Q: A loop leucine of the target, a Bdellovibrionales polyketide cyclase, nestles against the second helix of a 63-residue minibinder.

The target is: MASIEKKENFKCTPSQLFSILSDYESYPDFLGDVKGISILKSTKTYKIVEYTVSIIKDITYQLRVKENKNKNISWTLEKGLMFKSLNGSWTLKDSKTKKGTTDVVYEVDMKLRLFAPKIIEKTLVEINLKTMMKSFKQRVKKLYG

The starting binder is: DIEELKEKLRELEEFLEKVEEEIKKNPTGKVSPEVREAWEFLRQFLKRSIDELKEEIREAEKQ

Structure prediction before any mutation:
């Protein structure tokens, strides 16, 4: 099981950042591996979000997503046999030192269904997290910079 | 640390070879479509990660 935490500062308010993070259907516009997003179910307490990712072939999986407006987005795996588990969260807070910006704690915990050594799983998560953070920061700069 | 990044790269490349061998051993129709999809996901996840790590190493070597 690979568990990673990353702290970041985003140059926008929590409300602005939350609108970007929760706009799942726009993800294909700026997240390179995401080919498509489908909102399969939306209730008062959760959404089922289907990701289509593609580097070579299209592969889909579904996350159960819970939103606490402007404060938190969290998810668990709903469907996807490539994972035994896939959990994570964004926690957003106003920065105490950089006014008008958001301090974020991102957490993710991934376990592959197929056997992979822990070092491989951790490395895969770390690399993917770096790329994802760069993409979200670029999106924030485009919309609010 | 560049040497740590290169070590991770070697480990990912070795693991990718093993995944590709497993895919070759189990041609279409021998395993369930869901198991095949899990292998294909792992293969492409590894390939993408290797490419990203190579770029990170290249950037670090410019420093």
């Amino acid at each position: 099981m690979a568990s990673i935490e990353k702290k970041e500062n985003f140059k926008c308010t929590p409300s602005q950042l939350f609108s970007i993070l929760s706009d799942y259907e726009s993800y294909p516009d700026f997240l390179g591996d995401v080919k498509g997003i489908s909102i399969l179910k939306s209730t008062k307490t959760y959404k089922i979000v289907e990701y289509t990712v593609s580097i070579i072939k299209d592969i889909t999986y579904q996350l159960r997503v819970k939103e606490n407006k402007n404060k938190n987005i969290s998810w668990t795996l709903e469907k996807g046999l490539m994972f035994k588990s896939l959990n994570g969260s964004w926690t957003l807070k106003d920065s105490k030192t950089k006014k008008g910006t958001t301090d974020v704690v991102y957490e993710v915990d991934m376990k592959l269904r197929l056997f992979a050594p822990k070092i491989i799983e951790k490395t895969l998560v770390e690399i993917n997290l770096k790329t994802m953070m760069k993409s979200f920061k670029q999106r924030v700069k485009k919309l609010y910079g | 640390d560049i040497e740590e990044l290169k070590e991770k790269l070697r480990e990912l490349e070795e693991f990718l070879e093993k995944v590709e061998e497993e895919i070759k051993k189990n041609p279409t129709g021998k395993v369930s479509p869901e198991v095949r999809e899990a292998w294909e996901f792992l293969r492409q996840f590894l390939k993408r990660s290797i490419d990203e790590l190579k770029e990170e190493i290249r950037e670090a070597e410019k420093q």

How do they meet?

A: That leucine is target Leu114. The binder's second helix supplies most of the interface, while its first lies along target Ala116 to Glu126. All structures and outcomes here are computed, not measured. Each step mutates the parent sequence, the best design so far, and only improvements carry forward.

Q: If Leu12Gln were the only change, would binding remain the same?

A: No, predicted binding falls sharply. Leu12, in the first helix, rests on target Ile120 and Thr123, and the variant cannot be placed reliably. A polar amide probably suits this greasy patch poorly.

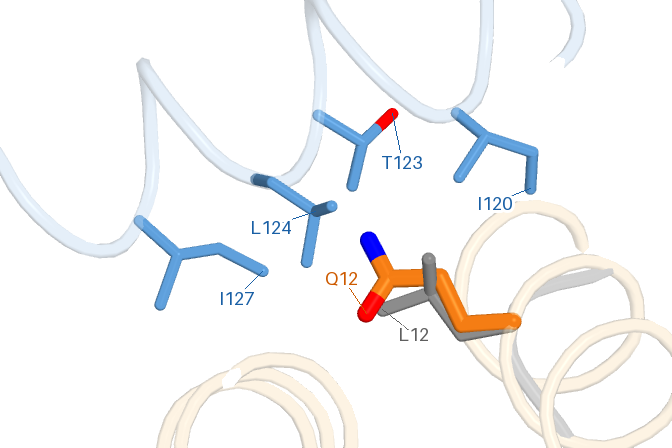
Leu12Gln overlaid on the parent's pose near target Ile120, Thr123, Leu124 and Ile127, with the old side chain gray, the new orange and target residues blue. Each close-up shows one of several predicted models, with close polar atoms joined by dashes; the text follows the consensus of the predictions, so the two can differ.

Q: Would Glu40Arg strengthen the grip?

A: No, the modelled grip weakens. Glu40, in the second helix, grazes target Lys57 and Ile59. Arginine puts positive charge beside that lysine, and binder Gln44 loses its hydrogen bonds to the target backbone at Ile55, Ile56 and Lys57. Repulsion may be unsettling this loop.

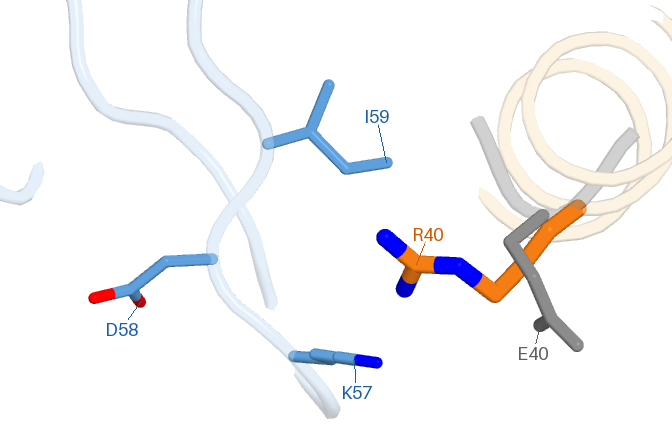
Glu40Arg with target Lys57, Asp58 and Ile59.

Q: Suppose Glu37Phe were introduced. What would happen?

A: Little change is predicted. The second-helix glutamate only brushes target Ile59, whereas the ring lies against Ile59, Leu81 and Met82. The added contact brings no evident benefit.

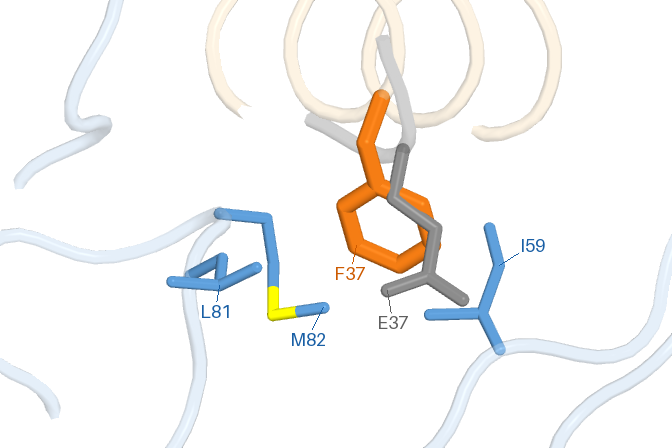
Glu37Phe with target Ile59, Leu81 and Met82.

Q: Would Val35Leu hurt the grip?

A: No, it is predicted to improve it, and Leu35 joins the parent sequence. Valine, in the second helix, makes no lasting target contact, while the longer leucine just reaches target Leu114. So light a touch hardly explains the gain.

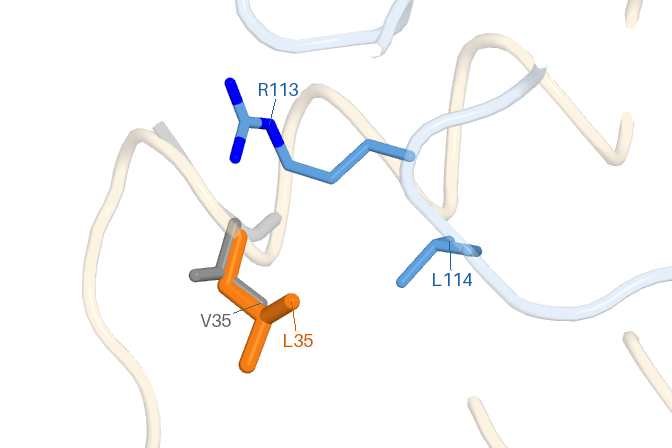
Val35Leu with target Arg113 and Leu114.

Q: Should Glu40Ser be considered a downgrade?

A: No, it is computed as a lateral move. Serine skims target Lys57 and Ile59 as glutamate does, suggesting that the negative charge is dispensable here.

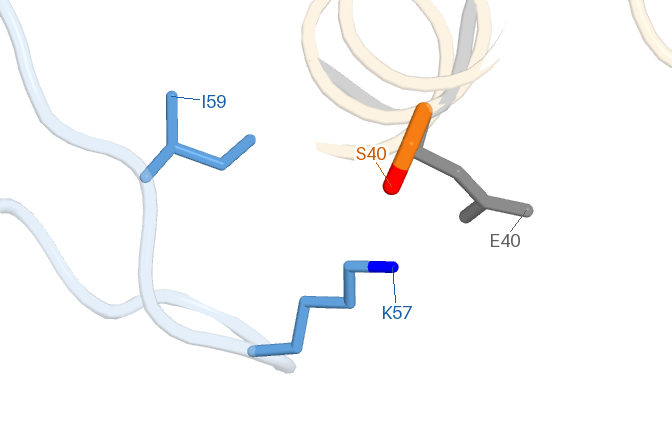
Glu40Ser with target Lys57 and Ile59.

Q: With Leu35 in place, would Leu12Gln bind more weakly or more strongly?

A: Far more weakly, by prediction. Again, leucine's fit against target Ile120 and Thr123 gives way to a variant with no trustworthy pose, reinforcing the case for a hydrophobic side chain.

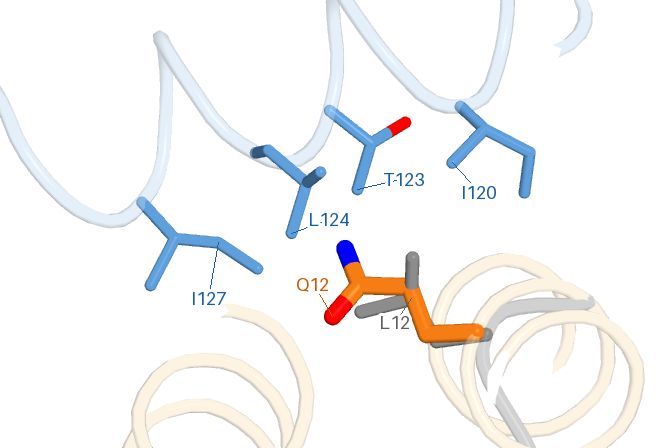
Leu12Gln overlaid on the parent's pose near target Ile120, Thr123, Leu124 and Ile127.

Q: If Ala38Ser were the only difference from the parent sequence, would binding stay the same?

A: Yes, it is expected to stay about level. Serine keeps alanine's contact with target Leu114 and adds a hydrogen bond to the Leu81 backbone, while binder Glu56, farther along the second helix, stops leaning on target Lys130. The new bond may merely repay the cost of stripping water from the hydroxyl.

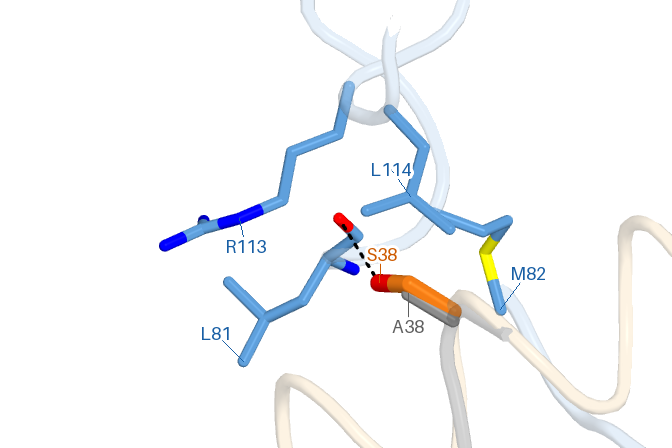
Ala38Ser with target Leu81, Met82, Arg113 and Leu114.

Q: Would Glu11Asp + Glu40Gln + Gln44Glu strengthen the grip?

A: No, the predicted grip weakens. Position 11, in the first helix, goes from brushing target Ile119 and Ile120 to Ile120 alone, and position 40 loses its faint contacts. Glu44 lacks glutamine's hydrogen bonds to the target backbone at Ile56 and Lys57. Binder Arg48 also leaves target Ile55, while binder Glu37 meets target Lys57. The lost bonds are plausible culprits, but this step isolates no mutation.

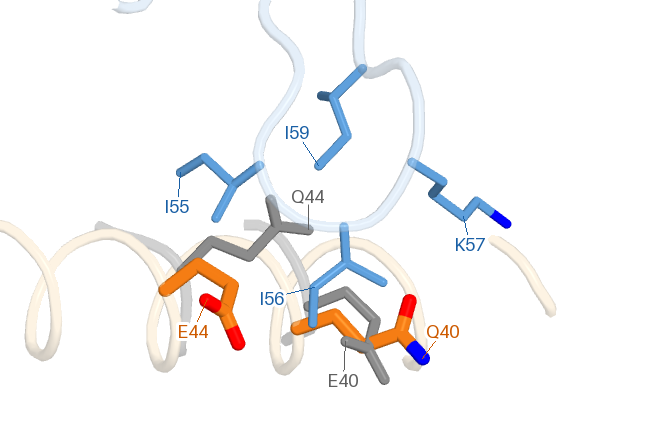
Glu40Gln + Gln44Glu with target Ile55, Ile56, Lys57 and Ile59.

Q: Suppose Leu42Phe were introduced. What then?

A: Modelled binding weakens greatly. Leu42, midway along the second helix, sits on target Leu114. Phenylalanine also reaches target Leu112 and Ala116, but binder Ala38 loses its hold on Leu114. The ring may be too bulky for the helix to seat properly.

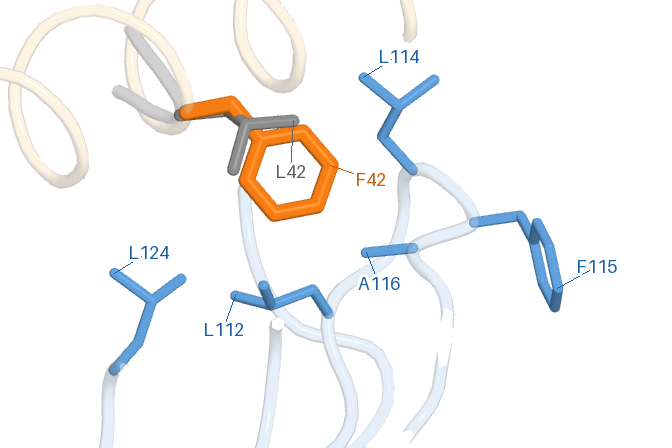
Leu42Phe with target Leu112, Leu114, Phe115, Ala116 and Leu124.

Q: Would Leu53Tyr hurt the grip?

A: Yes, severely, according to the prediction. Leu53, late in the second helix, presses on target Ile127. The variant has no dependable pose to inspect, but a larger ring with a polar tip plausibly fits badly there.

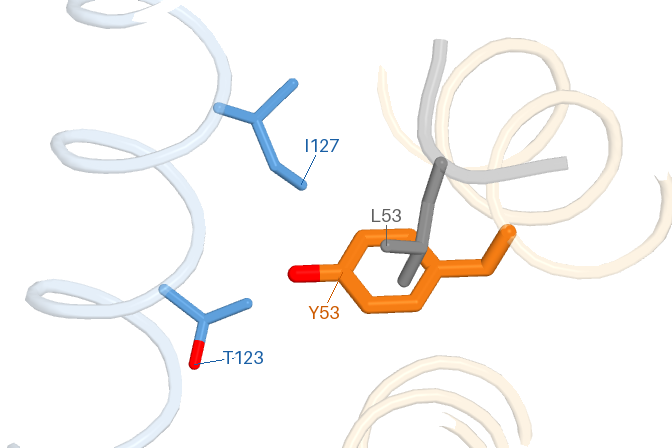
Leu53Tyr overlaid on the parent's pose near target Thr123 and Ile127.

Q: Does Glu40Phe count as a downgrade?

A: No, predicted binding is essentially level. Like glutamate, the ring only grazes target Lys57 and Ile59. With serine also tolerated, arginine's problem looks like charge more than size.

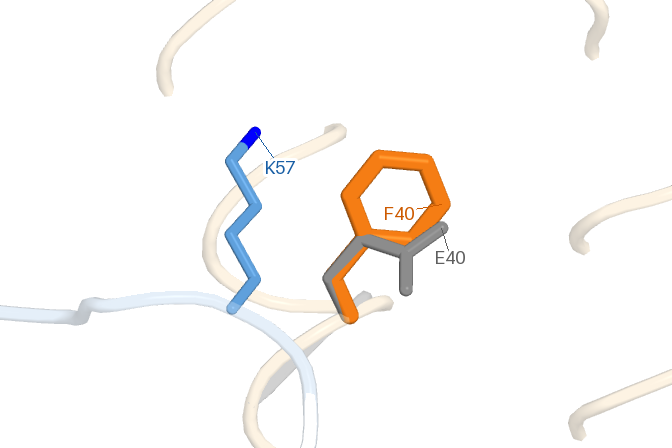
Glu40Phe with target Lys57.

Q: Would Glu7Tyr make binding weaker or stronger?

A: Stronger, as modelled, so Tyr7 is kept alongside Leu35. Neither residue at this first-helix position touches the target consistently, so the contacts leave the gain unexplained.

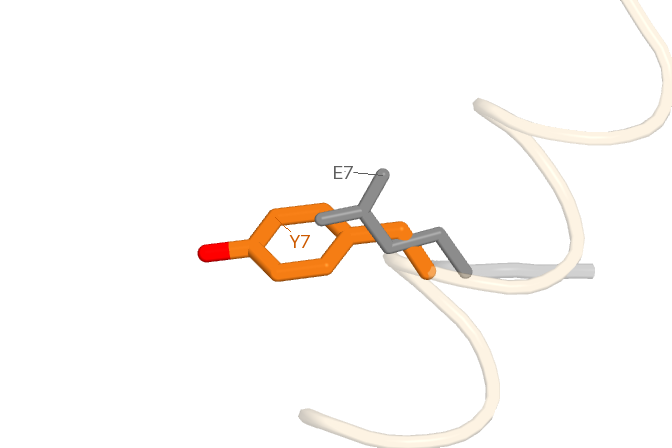
Glu7Tyr, with no target residue near enough to draw.

Q: With Gln44Glu as the only mutation, would binding remain the same?

A: No, it is predicted to decrease. Glutamate stays against target Ile55 and Ile56 but loses the backbone hydrogen bonds at Ile56 and Lys57, and binder Phe45 parts from target Met110. Glutamine's amide can donate hydrogen bonds and a carboxylate cannot, which probably matters in this parent sequence.

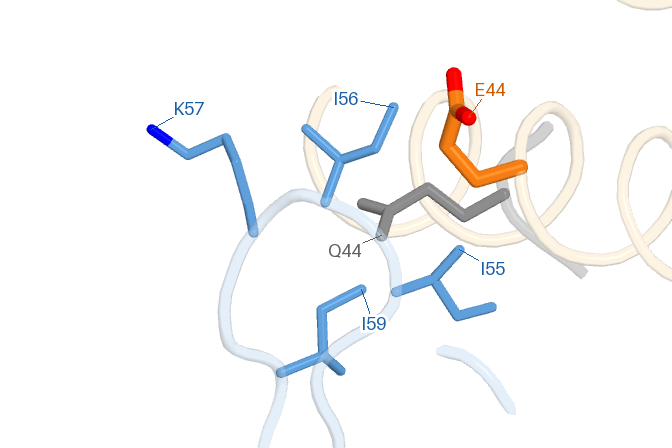
Gln44Glu with target Ile55, Ile56, Lys57 and Ile59.

Q: Would Phe41Gln strengthen the grip?

A: Yes, computed binding strengthens, and Gln41 carries forward. The second-helix phenylalanine contacts target Ile59, Met82 and Phe83, and glutamine gives up Phe83. Binder Leu12, Glu37 and Leu42 gain contact with target Leu124, Leu81 and Leu112 respectively, while binder Gln44 and Phe45 lose target Ile55 and Met110. Removing the ring may let both helices settle more favorably.

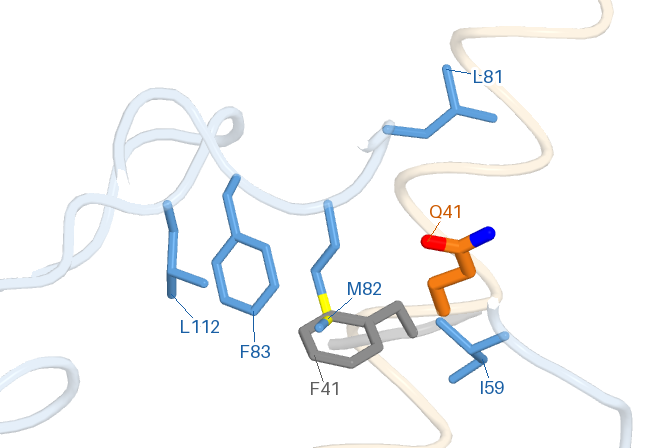
Phe41Gln with target Ile59, Leu81, Met82, Phe83 and Leu112.

Q: Suppose Lys8Phe + Glu52Leu + Glu56Ala were introduced. What would happen to binding?

A: Little change is expected. In the first helix, Phe8 keeps target Thr123 and trades a salt bridge with Glu126 for contact with Ile119. In the second, Leu52 lies against target Ile127, Asn128 and Thr131 but loses the Thr131 hydrogen bond, and Ala56 forfeits the salt bridge with target Lys130. Binder Ser49 gains a hydrogen bond to target Asn128. Gains and losses may cancel.

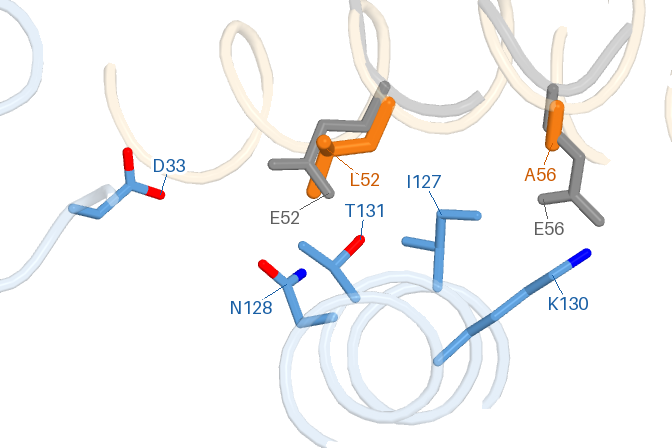
Glu52Leu + Glu56Ala with target Asp33, Ile127, Asn128, Lys130 and Thr131.

Q: Would Phe15Tyr + Gln44Asp + Glu52Ile hurt the grip?

A: No, the predicted grip improves, and all three are kept. Tyr15, in the first helix, retains the ring's contacts with target Ala116, Pro117 and Ile120 and adds a hydrogen bond to the Phe115 backbone. Asp44 still touches target Ile56 but loses glutamine's backbone bonds. Ile52 keeps target Ile127 without the Thr131 bond. Elsewhere, binder Glu40 forms a salt bridge with target Lys57, and binder Leu42 and Lys47 meet target Met82 and Ile56 respectively. These gains may outweigh the lost bonds, but no single mutation can be credited.

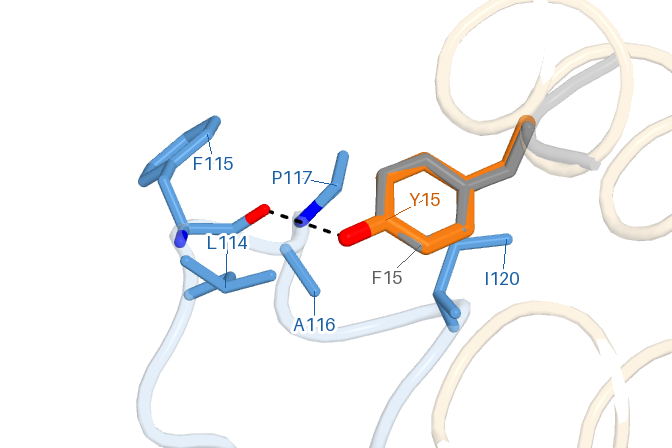
Phe15Tyr with target Leu114, Phe115, Ala116, Pro117 and Ile120.

Q: Which design is best overall?

A: The one carrying Glu7Tyr + Phe15Tyr + Val35Leu + Phe41Gln + Gln44Asp + Glu52Ile. It is predicted to bind far better than the start, with a confidently modelled interface.

Its sequence is: DIEELKYKLRELEEYLEKVEEEIKKNPTGKVSPELREAWEQLRDFLKRSIDILKEEIREAEKQ

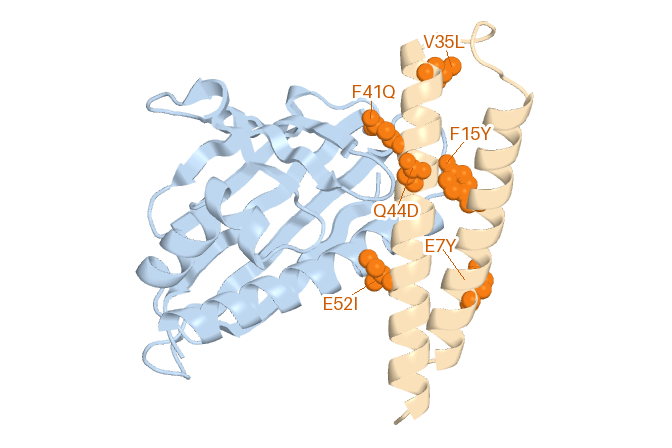
The final complex, with the target pale blue, the binder pale orange and side chains changed from the start as orange spheres.

Q: What does this target want from a binder?

A: The predictions favor leucines at binder positions 12, 42 and 53, facing target Ile120, Leu114 and Ile127 respectively. They also favor leucine at 35, glutamine over phenylalanine at 41 and, for unclear reasons, tyrosine at 7. Tyrosine at 15, aspartate at 44 and isoleucine at 52 are supported only as a set. Binder Lys8, Arg48 and Glu56 pair with target Glu126, Asp33 and Lys130, though no step tests those salt bridges alone.

They disfavor glutamine at 12, phenylalanine at 42, tyrosine at 53, arginine at 40 beside target Lys57, and glutamate in place of Gln44. Extra contact, as at 37 and 38, does not by itself raise predicted binding.